**Engineer:** The target is a DUF4327 domain-containing protein from Nostocales.

Target sequence: MTQQVIHPMVKLQRNVQSLVESNIIKPTDSIWKIAFLYGNDWQHWKQELLDFGFSMQDPISELLSVDAWDEE

Starting minibinder sequence: SSAELIRIFTRLIDRLIAAGLRDGRLFYREFRRVAGSLIDPEIDRDAREIARVIDEGASEEEALDLIIQLILKIISRNQ

Predicted structure:
């Protein structure tokens, strides 16, 4: 693989991981709880998560466990 | 403060999910009780529309999305 572009969802995943490591949110919290930390940007990220197959009630730990976002 | 508002509304949403997000009147009553003085005429109209949509059969995911959007608007205005 020679692509140098990081998938945008990897950036979201890294940010959420940082919030968990800082004890701001818990891995057992539902995904929708990060909405309040992203404000106006949340609608975009929510739609990307839904398109990938997540439910807003899924635990954050499942978001963090995704190994590959790229289907190309 | 934003942190207090987030905590209050997170607890509200947790309760509404536990109740199933199928009763628009329950949503509206609990929302008005929790949000209190944060409700202006625009927020009230939005809340009534959400309640109507829930009672008309919106899916649980759709209802949750609408409620979160309303709460984000409130939090944004009270930063």
């Amino acid at each position: 693989m020679t692509q140098q572009v990081i998938h945008p969802m990897v950036k979201l995943q890294r940010n959420v991981q940082s919030l968990v490591e800082s004890n701001i949110i818990k891995p057992t919290d539902s995904i929708w709880k990060i909405a309040f930390l992203y404000g106006n940007d949340w609608q975009h990220w929510k739609q990307e998560l839904l398109d990938f197959g997540f439910s807003m009630q899924d635990p954050i730990s499942e978001l963090l466990s995704v190994d590959a976002w790229d289907e190309e | 403060s934003s942190a207090e508002l987030i905590r209050i509304f997170t607890r509200l949403i947790d309760r509404l999910i536990a109740a199933g997000l199928r009763d628009g009147r329950l949503f509206y009553r609990e929302f008005r009780r929790v949000a209190g003085s944060l409700i202006d005429p625009e927020i009230d109209r939005d809340a009534r529309e959400i309640a109507r949509v829930i009672d008309e059969g919106a899916s649980e995911e759709e209802a949750l999305d609408l409620i979160i959007q309303l709460i984000l608007k409130i939090i944004s205005r009270n930063q």

**Analyst:** All the structures and effects we discuss are computed predictions, untested by experiment.

**Engineer:** Should replacing the binder's Asp14 with Ile be avoided?

**Analyst:** Yes, predicted binding drops. Asp14, on helix 1, forms a salt bridge with the target's Lys33, and the mutant has no reliable binding pose. Isoleucine cannot pair with that positive charge, which probably explains the loss.

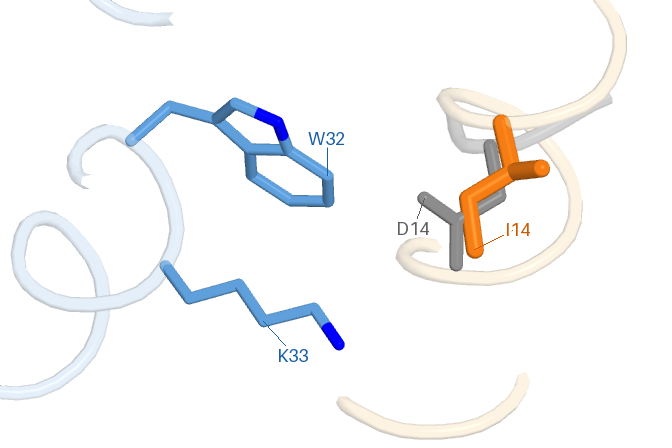
Asp14 to Ile, with the old side chain in gray, the new one in orange, and target residues Trp32 and Lys33 in blue. Throughout, dashed lines are the polar contacts of just the one model drawn; the text goes by what most predictions agree on, which may be fewer bonds.

**Engineer:** Do Ile13 to Met, Ile68 to Gly, Gln69 to Leu and Leu72 to Val together weaken or strengthen the grip?

**Analyst:** They greatly weaken the predicted grip. In the parent sequence, our best design so far, Ile13 and Ile68 rest against target Trp32, Ile13 also meets Phe36, Gln69 meets Gln43, and Leu72 covers Ala35, Phe36 and Trp42. The mutant cannot be placed with confidence. Lost hydrophobic bulk is a plausible cause, but no single replacement can be blamed.

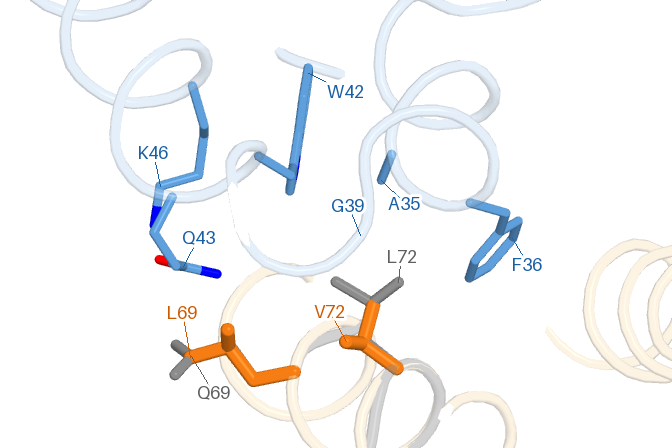
Leu72 to Val and Gln69 to Leu, overlaid on the parent pose, with target Ala35, Phe36, Trp42 and Gln43.

**Engineer:** Does Glu61 to Phe give the target a stronger partner than the parent sequence?

**Analyst:** No, a weaker one is predicted. Glu61, on helix 4, hydrogen-bonds to target Ser55. A phenyl ring cannot supply that bond, which may be why no dependable pose emerges.

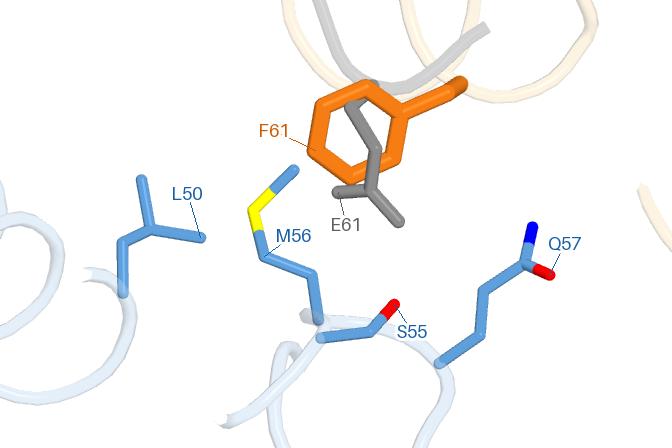
Glu61 to Phe beside target Leu50, Ser55, Met56 and Gln57.

**Engineer:** How would Leu72 to Tyr change the interaction?

**Analyst:** It is expected to weaken it. Leu72, on helix 4, nestles among the target's Ala35, Phe36 and Trp42, whereas the mutant's placement is uncertain. Tyrosine's rigid ring and polar tip may fit that nonpolar patch poorly.

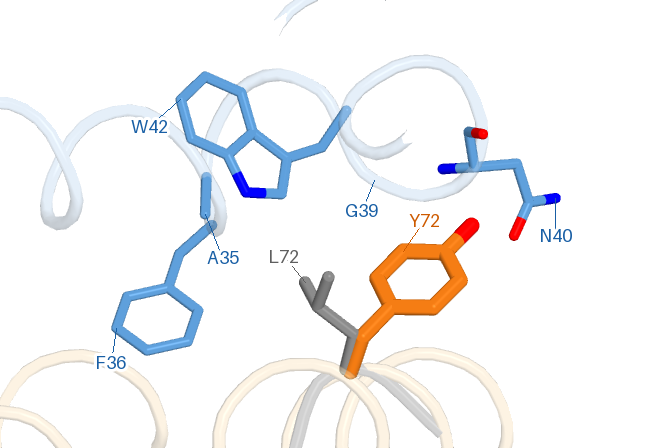
Leu72 to Tyr, overlaid on the parent pose, with target Ala35, Phe36 and Trp42.

**Engineer:** Should Ile8 to Glu be avoided?

**Analyst:** No, it boosts predicted binding, and Glu8 joins the parent sequence. Neither residue at this helix 1 position makes lasting contact with the target, so the contacts do not explain the gain.

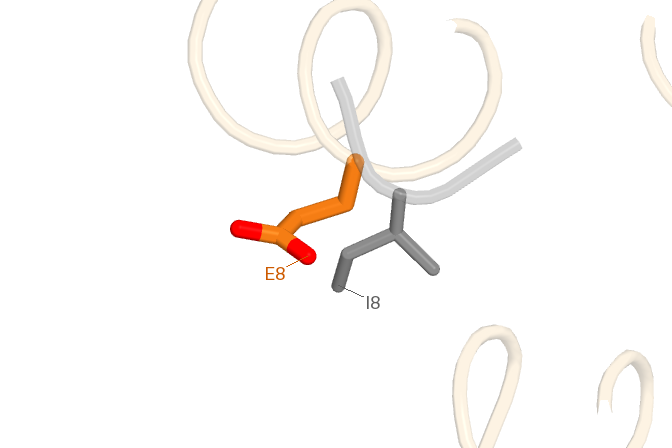
Ile8 to Glu, with no target residue near enough to be drawn.

**Engineer:** Does Glu60 to Tyr loosen or tighten the binder's hold?

**Analyst:** It loosens the modelled hold. Glu60, on helix 4, only grazes target Gln57, yet with tyrosine there is no convincing pose. So faint a contact explains little, though the lost charge or added bulk could matter.

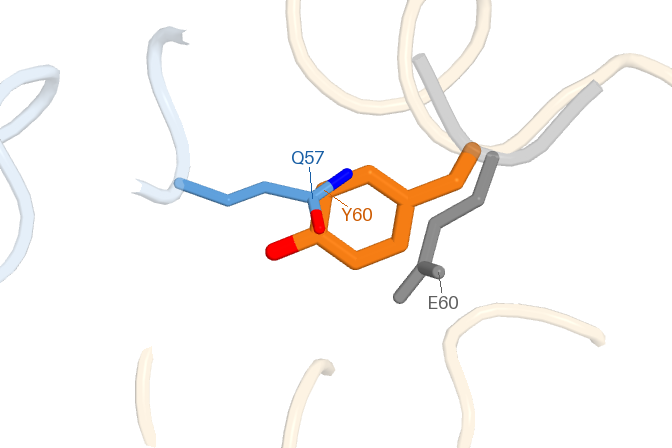
Glu60 to Tyr near target Gln57.

**Engineer:** Does combining Ile6 to Leu, Asp65 to Gln, Leu72 to Met and Ser76 to Tyr make a stronger partner?

**Analyst:** No, a far weaker one in the predictions. In the parent sequence, Ile6 and Leu72 lie against target Phe36, with Leu72 also reaching Gly39 and Trp42. Asp65 forms a salt bridge with target Lys46, and Ser76 brushes Asn40. The mutant has no trustworthy pose, and the effects of altered shape and lost charge cannot be separated.

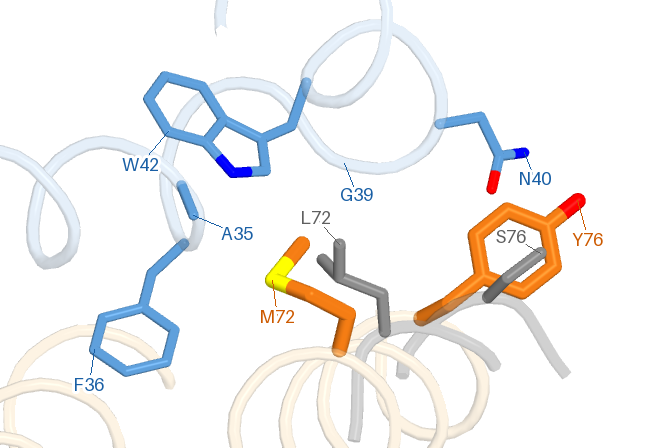
Leu72 to Met and Ser76 to Tyr, with target Phe36, Gly39, Asn40 and Trp42.

**Engineer:** What would Ile68 to Gln do to the interaction?

**Analyst:** It would weaken it sharply, according to the prediction. Ile68, on helix 4, presses against target Trp32, and with glutamine no clear binding arrangement remains. Burying a polar amide is costly without hydrogen-bond partners, which is probably the trouble here.

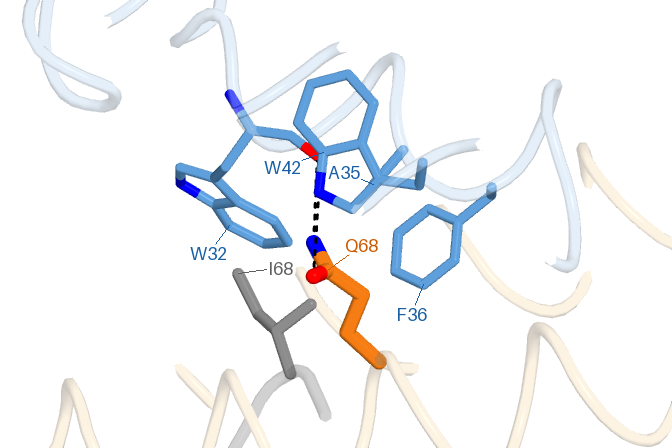
Ile68 to Gln among target Trp32, Ala35, Phe36 and Trp42.

**Engineer:** Is Ile68 to Trp something to avoid?

**Analyst:** Yes, computed binding falls steeply. Isoleucine's contact with target Trp32 again gives way to an uncertain pose. Tryptophan is largely hydrophobic but much bigger, suggesting that fit matters here as well as polarity.

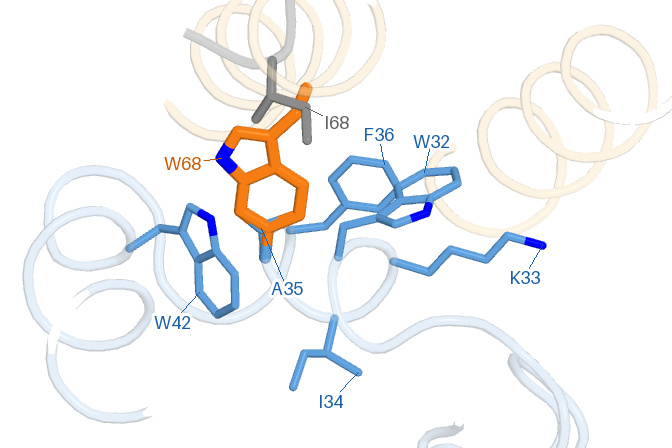
Ile68 to Trp, with target Trp32, Ala35, Phe36 and Trp42.

**Engineer:** Does Ile17 to Leu weaken or strengthen the grip?

**Analyst:** It strengthens the predicted grip and is carried forward. Ile17, on helix 1, touches target Trp32, and leucine keeps that contact while also reaching Gln57. The two side chains are the same size, so moving the branch farther from the backbone seems to improve the fit.

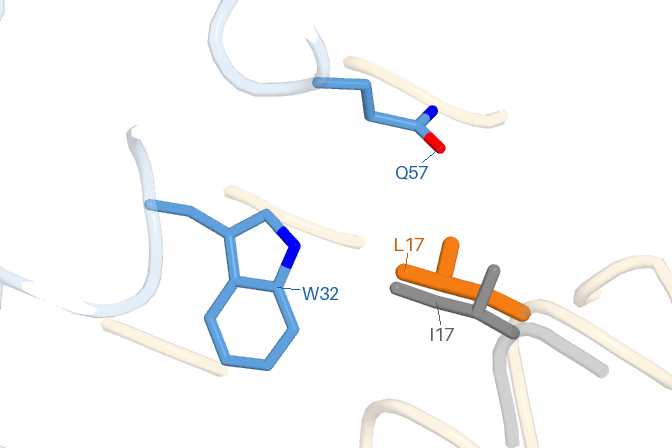
Ile17 to Leu beside target Trp32 and Gln57.

**Engineer:** Does Thr10 to Ile give the target a stronger partner?

**Analyst:** No, a weaker one is predicted, so this parent sequence keeps threonine. Thr10, on helix 1, sits against target Trp32 and Lys33. Isoleucine retains both and adds Phe36, so the contacts alone do not account for the decline.

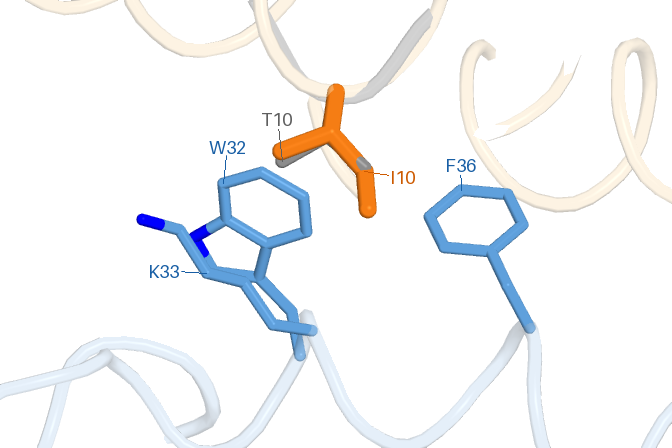
Thr10 to Ile, with target Trp32, Lys33 and Phe36.

**Engineer:** How would Asp14 to Glu, Asp65 to Leu, Gln69 to Lys and Ile71 to Ala together change the interaction?

**Analyst:** They are predicted to strengthen it, and all four enter the parent sequence. The longer Glu14 preserves the salt bridge to target Lys33 and adds packing against Trp32 and Lys33. On helix 4, Leu65 gives up the salt bridge to target Lys46 but still lies against that residue and now meets Met56. Lys69 and Ala71 keep their predecessors' contacts with target Gln43 and Phe36, respectively. The binder's Glu61 also gains packing against target Met56 and a hydrogen bond to its backbone. The new contacts may outweigh the lost charge pair, but no replacement can be credited alone.

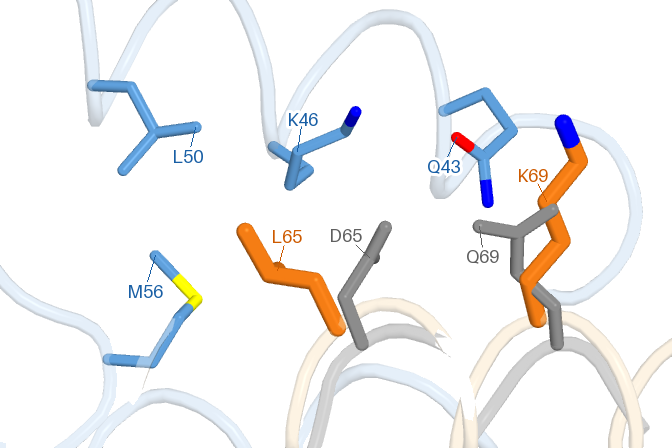
Asp65 to Leu and Gln69 to Lys, with target Gln43, Lys46, Leu50 and Met56.

**Engineer:** Should Ile68 to Met be avoided?

**Analyst:** Yes, expected binding drops a long way. Isoleucine sits on target Trp32, while the mutant finds no settled position. Methionine is nonpolar and similar in volume, so isoleucine's compact, branched shape appears to be what this site needs.

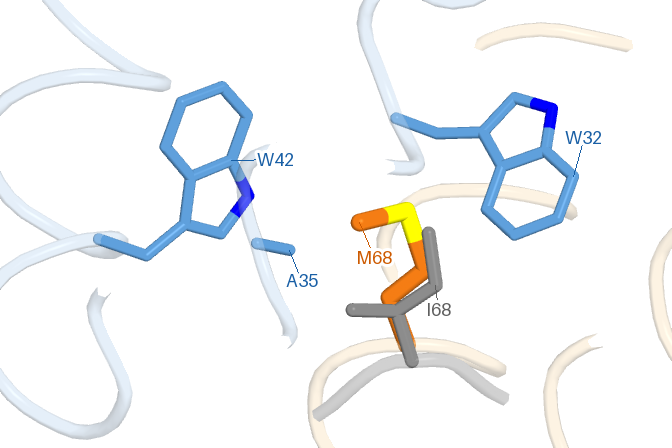
Ile68 to Met near target Trp32, Ala35 and Trp42.

**Engineer:** Does Glu61 to Asp loosen or tighten the grip?

**Analyst:** It greatly loosens the modelled grip. Glu61 lies against target Ser55 and Met56 and hydrogen-bonds to the Met56 backbone. Aspartate merely skims Ser55 and Gln57, and the binder's Leu17 loses its contact with Gln57. The charge is unchanged, so the side chain is probably too short to make the bond.

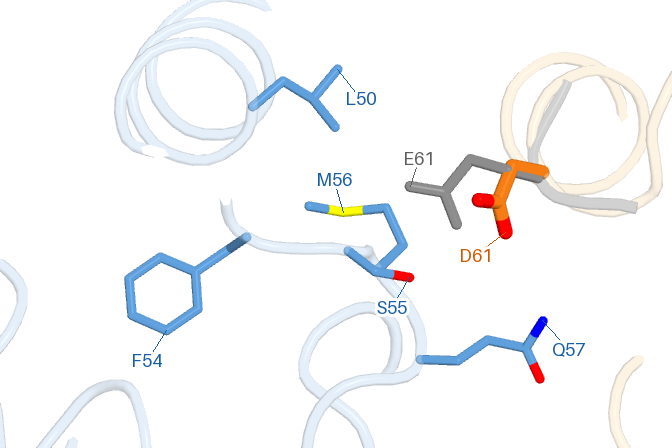
Glu61 to Asp, with target Phe54, Ser55, Met56 and Gln57.

**Engineer:** Is a mutant with Ile13 to Tyr, Glu14 to Trp, Glu60 to Thr and Ser76 to His a stronger partner?

**Analyst:** No, it is predicted to be much weaker. Beforehand, Ile13 contacts target Trp32 and Phe36, and Glu14 rests on Trp32 while pairing with Lys33. Glu60 by now hydrogen-bonds to target Gln57, and Ser76 just reaches Asn40. Afterward there is no credible pose. Crowding along helix 1 and lost polar bonds could both contribute.

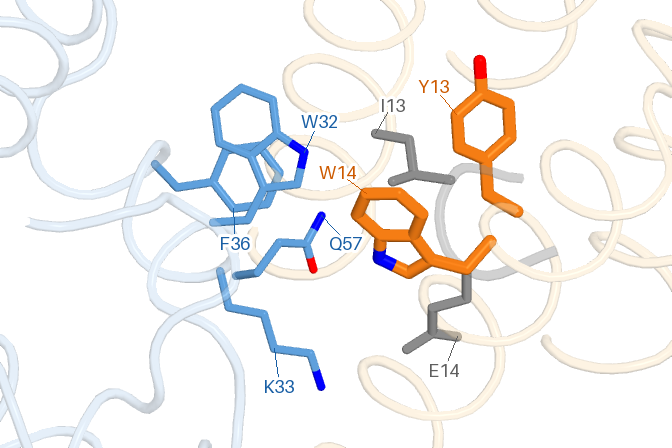
Glu14 to Trp and Ile13 to Tyr, with target Trp32, Lys33, Phe36 and Gln57.

**Engineer:** How would Leu65 to Phe affect the interaction?

**Analyst:** It would greatly weaken the computed interaction. Leu65 touches target Lys46 and Met56, whereas phenylalanine keeps Lys46 but exchanges Met56 for Gln43. The ring may be unable to settle where leucine does, losing a nonpolar neighbor as a result.

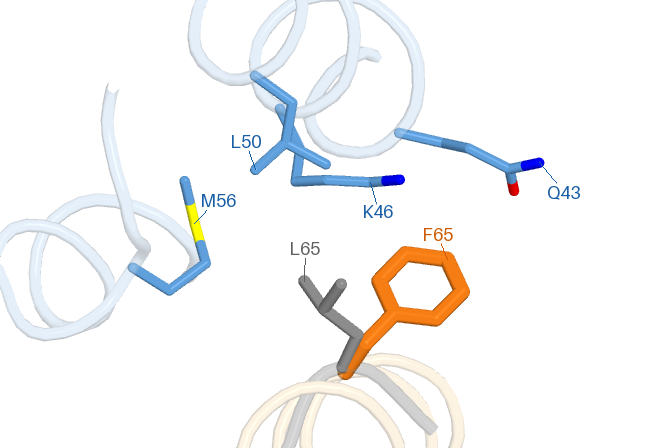
Leu65 to Phe among target Gln43, Lys46, Leu50 and Met56.

**Engineer:** Should the combination of Leu17 to Val, Leu64 to Thr, Ile68 to Val and Leu72 to Tyr be avoided?

**Analyst:** Yes, predicted binding falls heavily. Leu17, Leu64 and Ile68 all touch target Trp32, Leu17 also meets Gln57, and Leu72 rests on Phe36 and Trp42. The mutant has no well-defined pose. Tyr72 is unfavorable alone in the starting design, and shrinking the side chains around Trp32 may add to the damage.

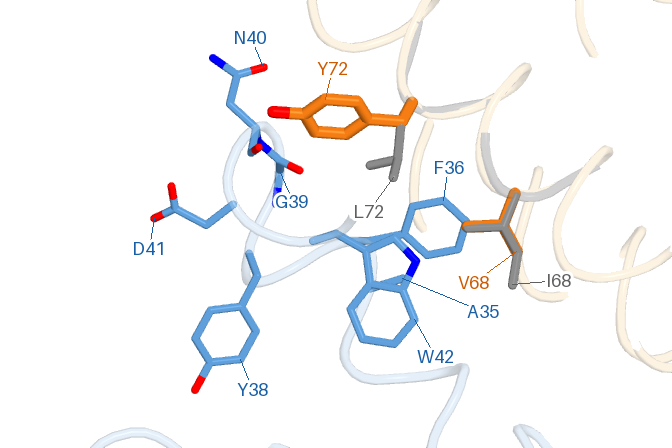
Leu72 to Tyr and Ile68 to Val, overlaid on the parent pose, with target Ala35, Phe36, Gly39 and Trp42.

**Engineer:** In the current parent sequence, does Thr10 to Ile weaken or strengthen the grip?

**Analyst:** This time it strengthens the predicted grip, and it is kept. Thr10 here touches only target Trp32, while isoleucine spans Trp32 and Phe36. The binder's Phe9 gains contact with target Phe36, and Ile68 with Trp42, although Lys69 loses Gln43. The two parent sequences differ only in Glu14, Leu65, Lys69 and Ala71, so something in that group apparently lets a nonpolar side chain pay off at position 10.

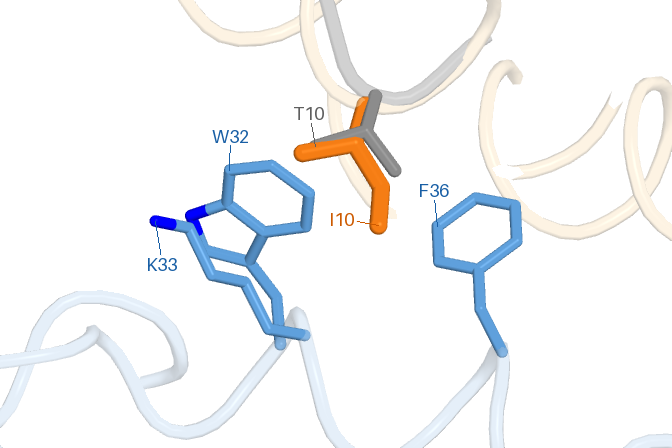
Thr10 to Ile beside target Trp32, Lys33 and Phe36.

**Engineer:** Does Leu17 to Ser give the target a stronger partner?

**Analyst:** No, a weaker one is expected. Leucine's packing against target Trp32 and Gln57 is traded for a hydrogen bond to Gln57, which the binder's Leu64 now also touches. Those gains seem too small to repay the lost cover over the tryptophan.

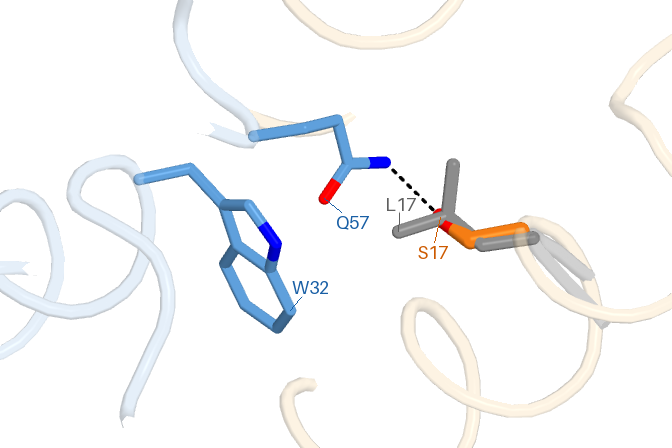
Leu17 to Ser, with target Trp32 and Gln57.

**Engineer:** Which design is best overall?

**Analyst:** The one carrying Ile8 to Glu, Thr10 to Ile, Asp14 to Glu, Ile17 to Leu, Asp65 to Leu, Gln69 to Lys and Ile71 to Ala. It is predicted to bind far better than the starting design, with a confidently modelled interface.

Its sequence is: SSAELIREFIRLIERLLAAGLRDGRLFYREFRRVAGSLIDPEIDRDAREIARVIDEGASEEEALLLIIKLALKIISRNQ

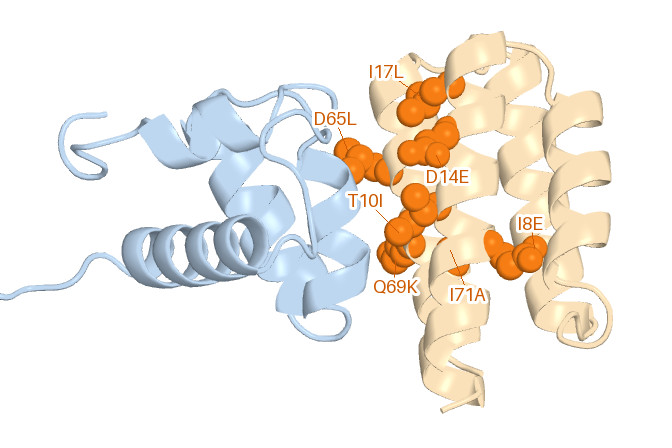
The final complex, with the target in pale blue, the binder in pale orange, and side chains that differ from the start as orange spheres.

**Engineer:** What does this target want from a binder?

**Analyst:** The predictions favor a closely fitted nonpolar face, built from helices 1 and 4, around the target's Trp32 and Phe36. The binder's Ile10, Ile13 and Ile68 touch both rings. Leu17 and Leu64 add cover for Trp32, while Ile6, Phe9, Ala71, Leu72 and Ile75 surround Phe36. Ile68 and Leu72 also reach target Trp42. Isoleucine is strongly preferred at binder position 68, and leucine does best among the residues tried at 17, 65 and 72. Isoleucine at 10 helps only in the later background, so a rejected replacement can deserve another look once other positions change.

Around that face, the predictions favor an acidic side chain at binder position 14 for target Lys33, glutamate at 60 near Gln57, and glutamate at 61, long enough to reach the Met56 backbone. Glu8 is favored too, without a steady contact. They argue against aromatic rings at binder positions 60, 61, 65, 68 and 72, against shortening the side chain at 17 or 61, and against a polar or more flexible substitute for Ile68.